# Substitutions in a nanobody against a thioredoxin domain-containing protein

The target is a thioredoxin domain-containing protein from Pseudomonadota: MKTVNDASFQSDVIDASQRNPVVVCFAAEWSHPSQSAVASLEQMESSYAGRATFVTMDFDENQHTADRYGVSVMPGFVVFANSQPRDGWSGVYADTIREKLDQVIPRSSNTPSDAGDRPQRR

The starting nanobody, numbered sequentially along its chain, is: QVQLQESGGGLVQAGGSLRLSCAASGYTSSINLTGWYRQAPGKEREFVAAIDTRGSAEYADSVKGRFTISRDNAKNTVYLQMNSLKPEDTAVYYCAAYTFKRGFSEYWGQGTQVTVSS

In silico complex, binder last:
């Protein structure tokens, strides 16, 4: 997983999300739950190859971006697609992370309808 | 909770300028980020610019150097100054506001038409 900082956020998250959704995970050395979340994303990464990009940001080193997106509880997540925020949450539960990703990340072409898993916000 | 109203769109000749306004009302202290997006007929909505509560701004490459986003906190209004307009800037321009602190929420205005004639 790529590490992103305040200086690279525009190119590595916002602009990159025009090609595929980008999942940003904020983590900190002092937060065991956030370290577990990073490990969970690393294990999931191949399942989303070609459909999403996972990145990490250090919370303590990137306070500007953390403040902008309301990240104060570790781990924190923000999802970008088409250069806009699509979702944000806190939590380390693998089921929650996968559920949120499946709501915002398109499936492969010719996949049956995603109605049951997609919120009606759009 | 939050309502957004865009204004300032219209018809302008290529090379001209327009200033769009996005007035926010309701619980505006919760807004973390305000942005402009545009959608041309038959295309997907695309990012134009965004500004945070500290005044830090981001721009799409296609508008850098021509468009400037700014905010007036006293009026709860965000502006998009559009200079050197081109026909490809023709679109409906939408204001969006995002809140993150107590969960994710997004709010959209109804849009304002910008038409740039050659």
């Amino acid at each position: 997983m790529k590490t992103v900082n305040d200086a690279s956020f525009q190119s590595d998250v916002i602009d990159a999300s025009q090609r595929n959704p980008v999942v940003v995970c904020f983590a900190a050395e002092w937060s065991h739950p956030s370290q577990s979340a990073v490990a969970s994303l690393e294990q999931m990464e191949s399942s989303y190859a070609g459909r999403a990009t996972f990145v990490t940001m250090d919370f303590d080193e990137n306070q500007h971006t953390a403040d902008r997106y309301g990240v104060s509880v570790m781990p924190g997540f923000v999802v970008f697609a088409n250069s806009q925020p699509r979702d944000g949450w806190s939590g380390v539960y693998a089921d929650t992370i996968r559920e949120k990703l499946d709501q915002v990340i398109p499936r492969s072409s010719n996949t049956p309808s995603d109605a049951g898993d997609r919120p009606q916000r759009r | 909770q939050v309502q957004l109203q865009e204004s300032g769109g219209g018809l302008v000749q290529a090379g001209g300028s327009l200033r769009l306004s996005c007035a926010a009302s309701g619980y505006t202290s919760s807004i973390n980020l305000t942005g402009w997006y545009r959608q041309a007929p038959g295309k997907e909505r695309e990012f134009v610019a965004a500004i945070d509560t500290r005044g830090s701004a981001e721009y799409a490459d296609s508008v850098k150097g021509r468009f400037t986003i700014s905010r007036d906190n006293a009026k709860n209004t965000v502006y998009l100054q559009m200079n050197s307009l081109k026909p490809e800037d023709t679109a409906v321009y939408y204001c969006a506001a995002y809140t993150f602190k107590r969960g994710f929420s997004e709010y959209w205005g109804q849009g304002t038409q910008v038409t740039v004639s050659s």

All structures and outcomes here are computed predictions, and none has been checked by experiment.

## D52M/R54K/Y98N/E106A

As a variant of the starting design, our first incumbent, D52M/R54K/Y98N/E106A is predicted to be a far weaker binder. Binder Asp52 and Glu106 give up the charges that pair with target Arg68 and Arg121, and position 98 loses the ring resting on target Pro85. The mutant cannot be placed reliably, so these losses are only plausible causes.

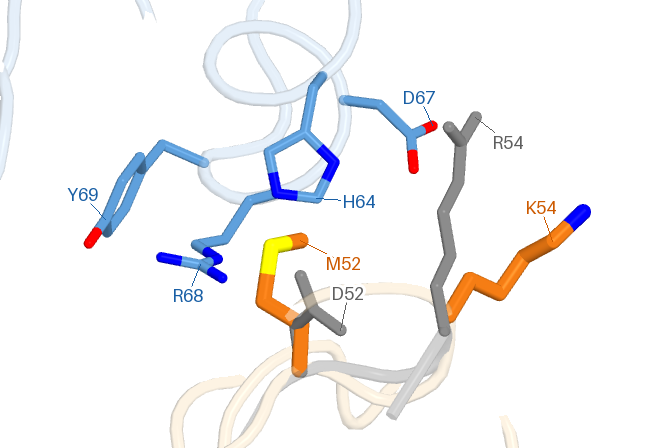
D52M/R54K overlaid on the earlier pose near target Asp67 and Arg68, with old side chains gray, new ones orange and target residues blue. The close-ups each come from a single predicted structure, whose polar contacts are dashed; a bond that most other predictions lack is treated as absent in the text.

## R54G/F104H

With R54G/F104H, the nanobody is expected to bind much more loosely. Glycine cannot keep binder Arg54's salt bridge to target Asp67. In CDR3, histidine puts a smaller, more polar ring where Phe104 lies against target Pro85, Arg86, Asp87 and Arg121. No dependable pose emerges.

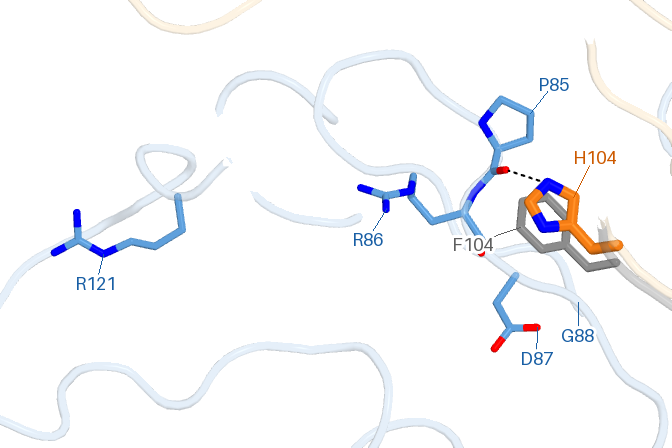
F104H beside target Pro85, Arg86 and Asp87.

## F104L/E106K

F104L/E106K, applied to the incumbent, yields a far looser predicted binder. Its placement is uncertain, but leucine lacks binder Phe104's flat face, and lysine reverses a charge that pairs with target Arg121.

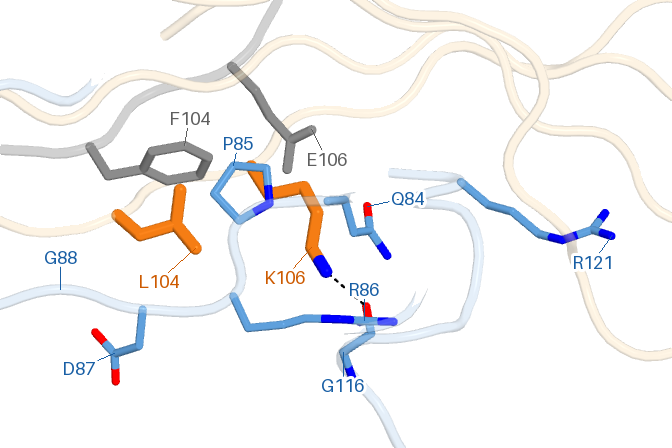
F104L/E106K near target Pro85, Asp87 and Arg121.

## R54K/F100Q

The R54K/F100Q mutant is modelled as a weaker binder. Lysine preserves the salt bridge to target Asp67, whereas binder Gln100 trades phenylalanine's contacts with target Tyr69 and Pro85 for Gly70. The nanobody shifts, moving its Glu58 from target Gln10 to Arg68. Lost aromatic packing seems the likelier cost.

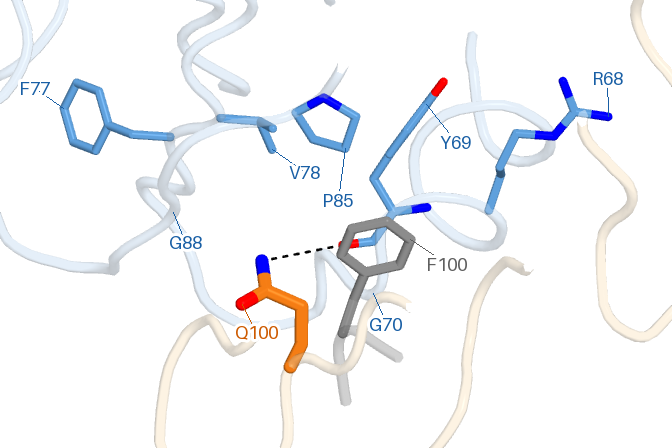
F100Q among target Tyr69, Gly70 and Pro85.

## D52Y/Y98F/F100Y/K101G

With D52Y/Y98F/F100Y/K101G, computed binding is much looser. Tyrosine replaces binder Asp52's charge with bulk beside target Arg68, while binder position 100 adds a hydroxyl to a ring that contacts target Tyr69 and Pro85. Binder Lys101 only grazes target Gly70 in the incumbent. Without a trustworthy pose, blame stays uncertain.

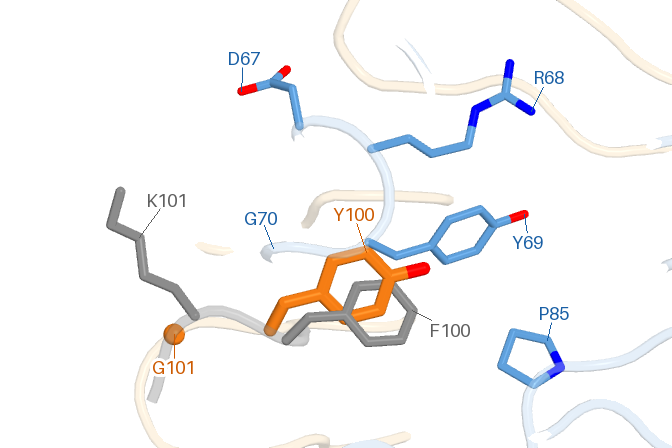
F100Y/K101G overlaid on the earlier pose near target Tyr69, Gly70 and Pro85.

## D52E/F104Y

Applying D52E/F104Y gives a far looser predicted binder. Both substitutions are conservative, lengthening the acid facing target Arg68 and adding a hydroxyl to the ring on target Pro85. Yet no convincing complex forms, suggesting that at least one site needs a precise fit.

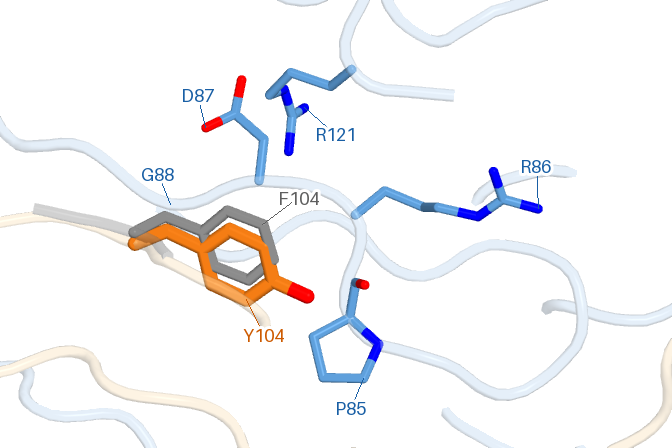
F104Y overlaid on the earlier pose beside target Pro85, Arg86 and Asp87.

## D52E/S56G/F100Q/F104Q

As a variant of the incumbent, D52E/S56G/F100Q/F104Q is expected to be far weaker at binding. Both altered CDR2 residues originally bond to target Arg68, and both phenylalanines cover target Pro85. Disturbing the two patches together may explain why the mutant finds no clear position.

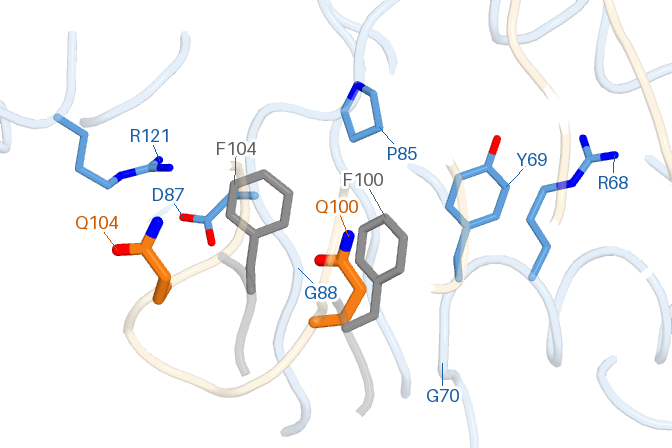
F100Q/F104Q overlaid on the earlier pose near target Tyr69, Pro85 and Asp87.

## N32T/L33I

With N32T/L33I in CDR1, the nanobody is predicted to bind more loosely. Binder position 32 stays marginal, and Ile33 meets target Arg68 and Tyr69 as leucine does. The pose moves, but the contacts offer no clear explanation for the decline.

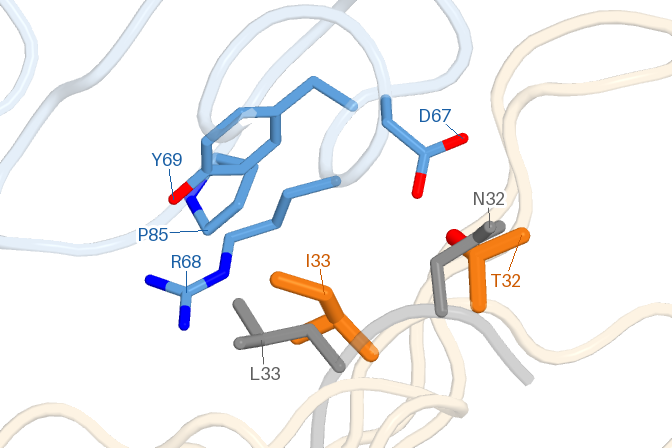
N32T/L33I beside target Asp67, Arg68 and Tyr69.

## S56T/Y98F

S56T/Y98F, applied to the still unchanged starting design, yields a tighter predicted binder. Binder Thr56 exchanges serine's hydrogen bond to target Arg68 for packing against His64. Binder Phe98 stays on target Pro85, so that contact needs no hydroxyl. As the pose adjusts, binder Phe47 reaches target Ile14 and binder Glu58 leaves target Gln10. Added nonpolar contact may account for the gain, though neither substitution is tested alone. Both enter the new incumbent.

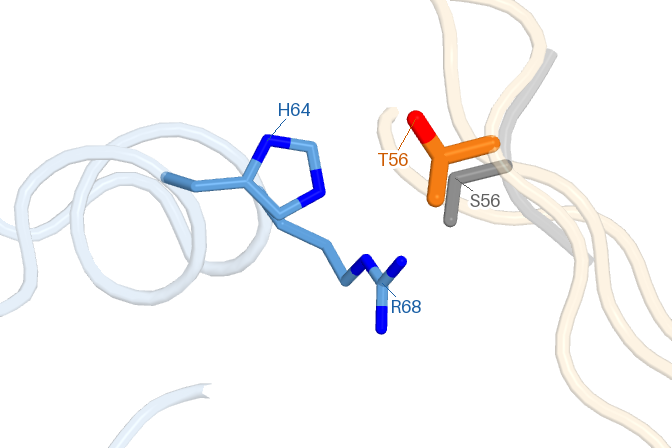
S56T beside target His64 and Arg68.

## D52Y/T56N/E58A/F104V

The D52Y/T56N/E58A/F104V mutant is computed to be a far weaker binder. The incumbent's Asp52 and Glu58 both form salt bridges with target Arg68, and both charges disappear. Valine also offers less surface than binder Phe104. The new contacts cannot be reliably assigned.

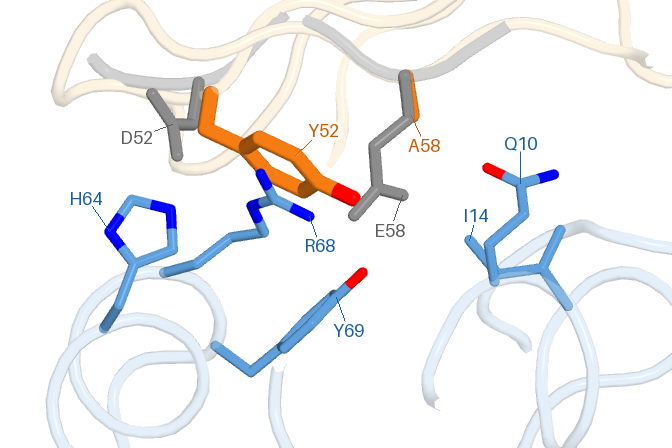
D52Y/E58A overlaid on the earlier pose near target Gln10, His64 and Arg68.

## D52L/F104L

With D52L/F104L, modelled binding is much looser. Leucine resembles binder Asp52 in shape but can make neither its salt bridge to target Arg68 nor its hydrogen bond to target His64. The binder's ring at 104 also goes, and the pose is left unresolved.

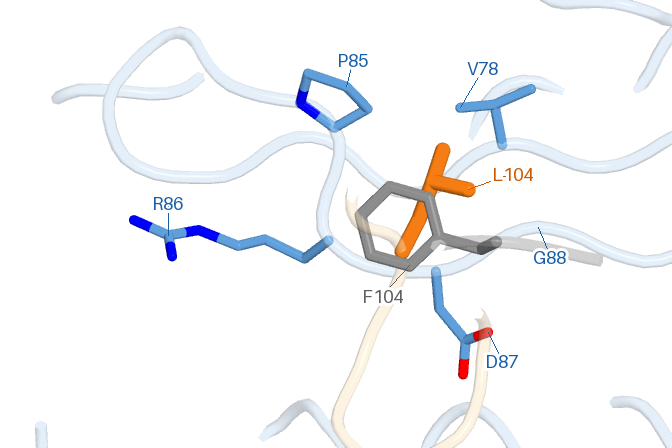
F104L beside target Pro85, Arg86 and Asp87.

## D52S/R54N/E58P/F100H

Applying D52S/R54N/E58P/F100H yields a far looser predicted binder. CDR2 loses the charges that pair with target Asp67 and Arg68, and proline may strain its backbone. Histidine makes the ring facing target Tyr69 more polar. No reliable arrangement results.

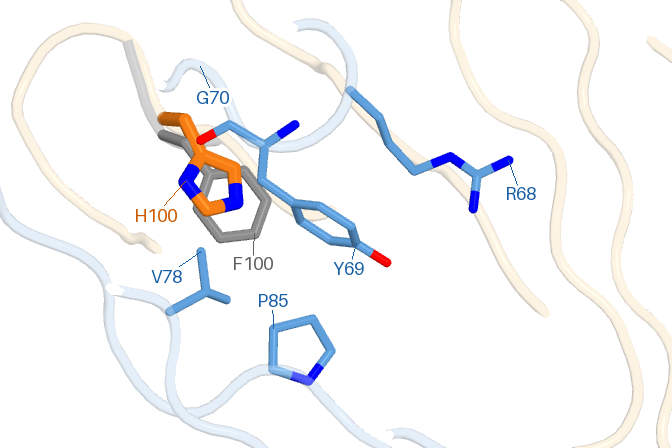
F100H overlaid on the earlier pose near target Tyr69 and Pro85.

## G55S/E58T/S105K/E106D

As a variant of the incumbent, G55S/E58T/S105K/E106D is predicted to be a stronger binder. Binder Thr58 replaces a salt bridge to target Arg68 with a hydrogen bond, and binder Thr56 gains a backbone hydrogen bond to the same arginine. This arrangement may outweigh two losses: binder Asp106 only brushes target Gln84, to which glutamate was hydrogen-bonded, and binder Phe47 leaves target Ile14. Binder positions 55 and 105 make no lasting contact. All four substitutions carry forward.

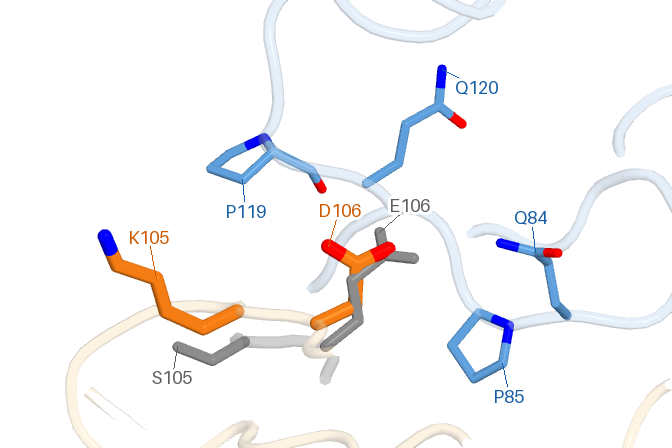
S105K/E106D near target Gln84, Pro119 and Gln120.

## A57E/F100V

With A57E/F100V, the nanobody is expected to bind much more loosely. Binder Val100 keeps contact with target Tyr69 but no longer reaches Pro85, while binder position 57 still only skims target Arg68. The pose changes, and binder Arg45 loses its hydrogen bond to target Gln84. Valine is probably too short for this site, though the added acid may contribute.

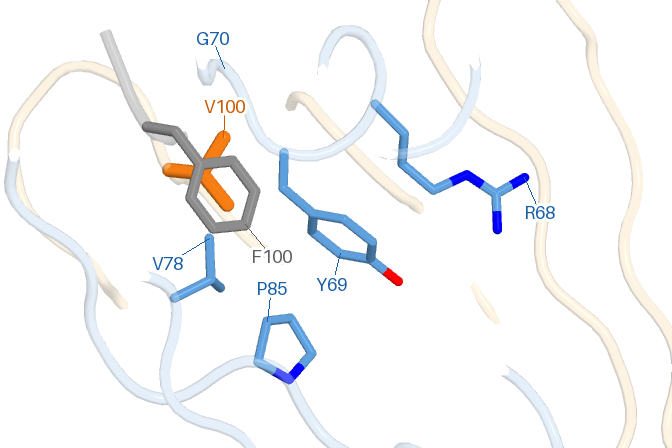
F100V among target Tyr69, Val78 and Pro85.

## N32D/T53R

N32D/T53R, applied to the incumbent, yields a tighter modelled binder, and both substitutions are kept. Their own contacts do not explain this, since binder Asp32 remains at the fringe of target Arg68 and binder Arg53 has no steady target partner. The gains appear in the nanobody's framework, where Arg45 adds a backbone hydrogen bond to target Gln18 and Phe47 settles against target Gln10 and Ile14.

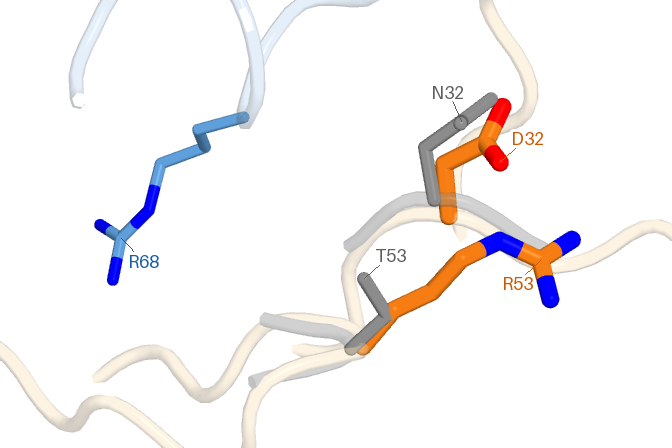
N32D/T53R shown with target Arg68.

## L33F/F104E

The L33F/F104E mutant is predicted to be a far weaker binder. Phenylalanine may crowd the space that binder Leu33 fills against target Arg68 and Tyr69, and glutamate puts an acid in place of a ring near target Asp87. There is no credible pose to check either idea against.

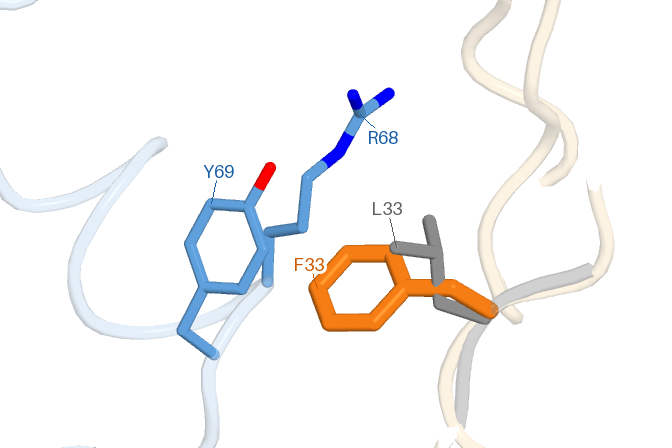
L33F overlaid on the earlier pose beside target Arg68 and Tyr69.

## The final incumbent: N32D/T53R/G55S/S56T/E58T/Y98F/S105K/E106D

The best design has a confidently modelled interface and is predicted to bind far better than the start: QVQLQESGGGLVQAGGSLRLSCAASGYTSSIDLTGWYRQAPGKEREFVAAIDRRSTATYADSVKGRFTISRDNAKNTVYLQMNSLKPEDTAVYYCAAFTFKRGFKDYWGQGTQVTVSS

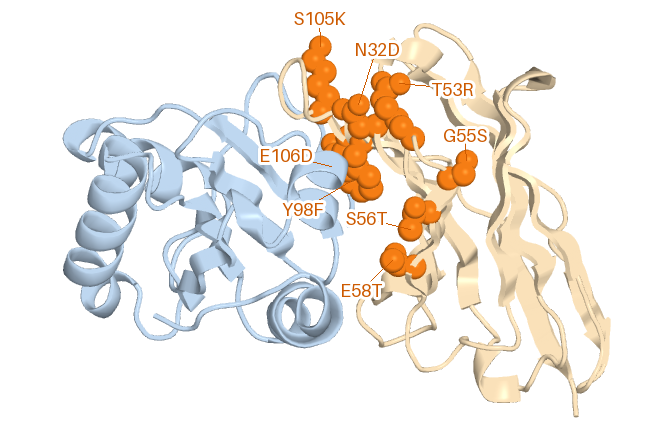
The final complex, with the target pale blue, the binder pale orange and side chains that differ from the start as orange spheres.

## What this target wants

The predictions favor a binder that surrounds target Arg68 with a short acid at 52, leucine at 33 and small hydrogen-bonding residues, here threonines, at 56 and 58. A positive side chain at binder position 54 pairs with neighboring target Asp67.

Around target Pro85, they favor phenylalanines at binder positions 98, 100 and 104, with Phe100 also reaching target Tyr69. The nanobody's framework completes the interface: Tyr37, Arg45 and Trp108 meet target Gln84, and Phe47 covers target Gln10 and Ile14.

Avoid replacing binder Asp52, Phe100 or Phe104. Every mutant that alters one is predicted to bind more weakly, even with conservative chemistry, although each also carries other substitutions. The favored designs keep these apparent anchors and adjust the residues around them.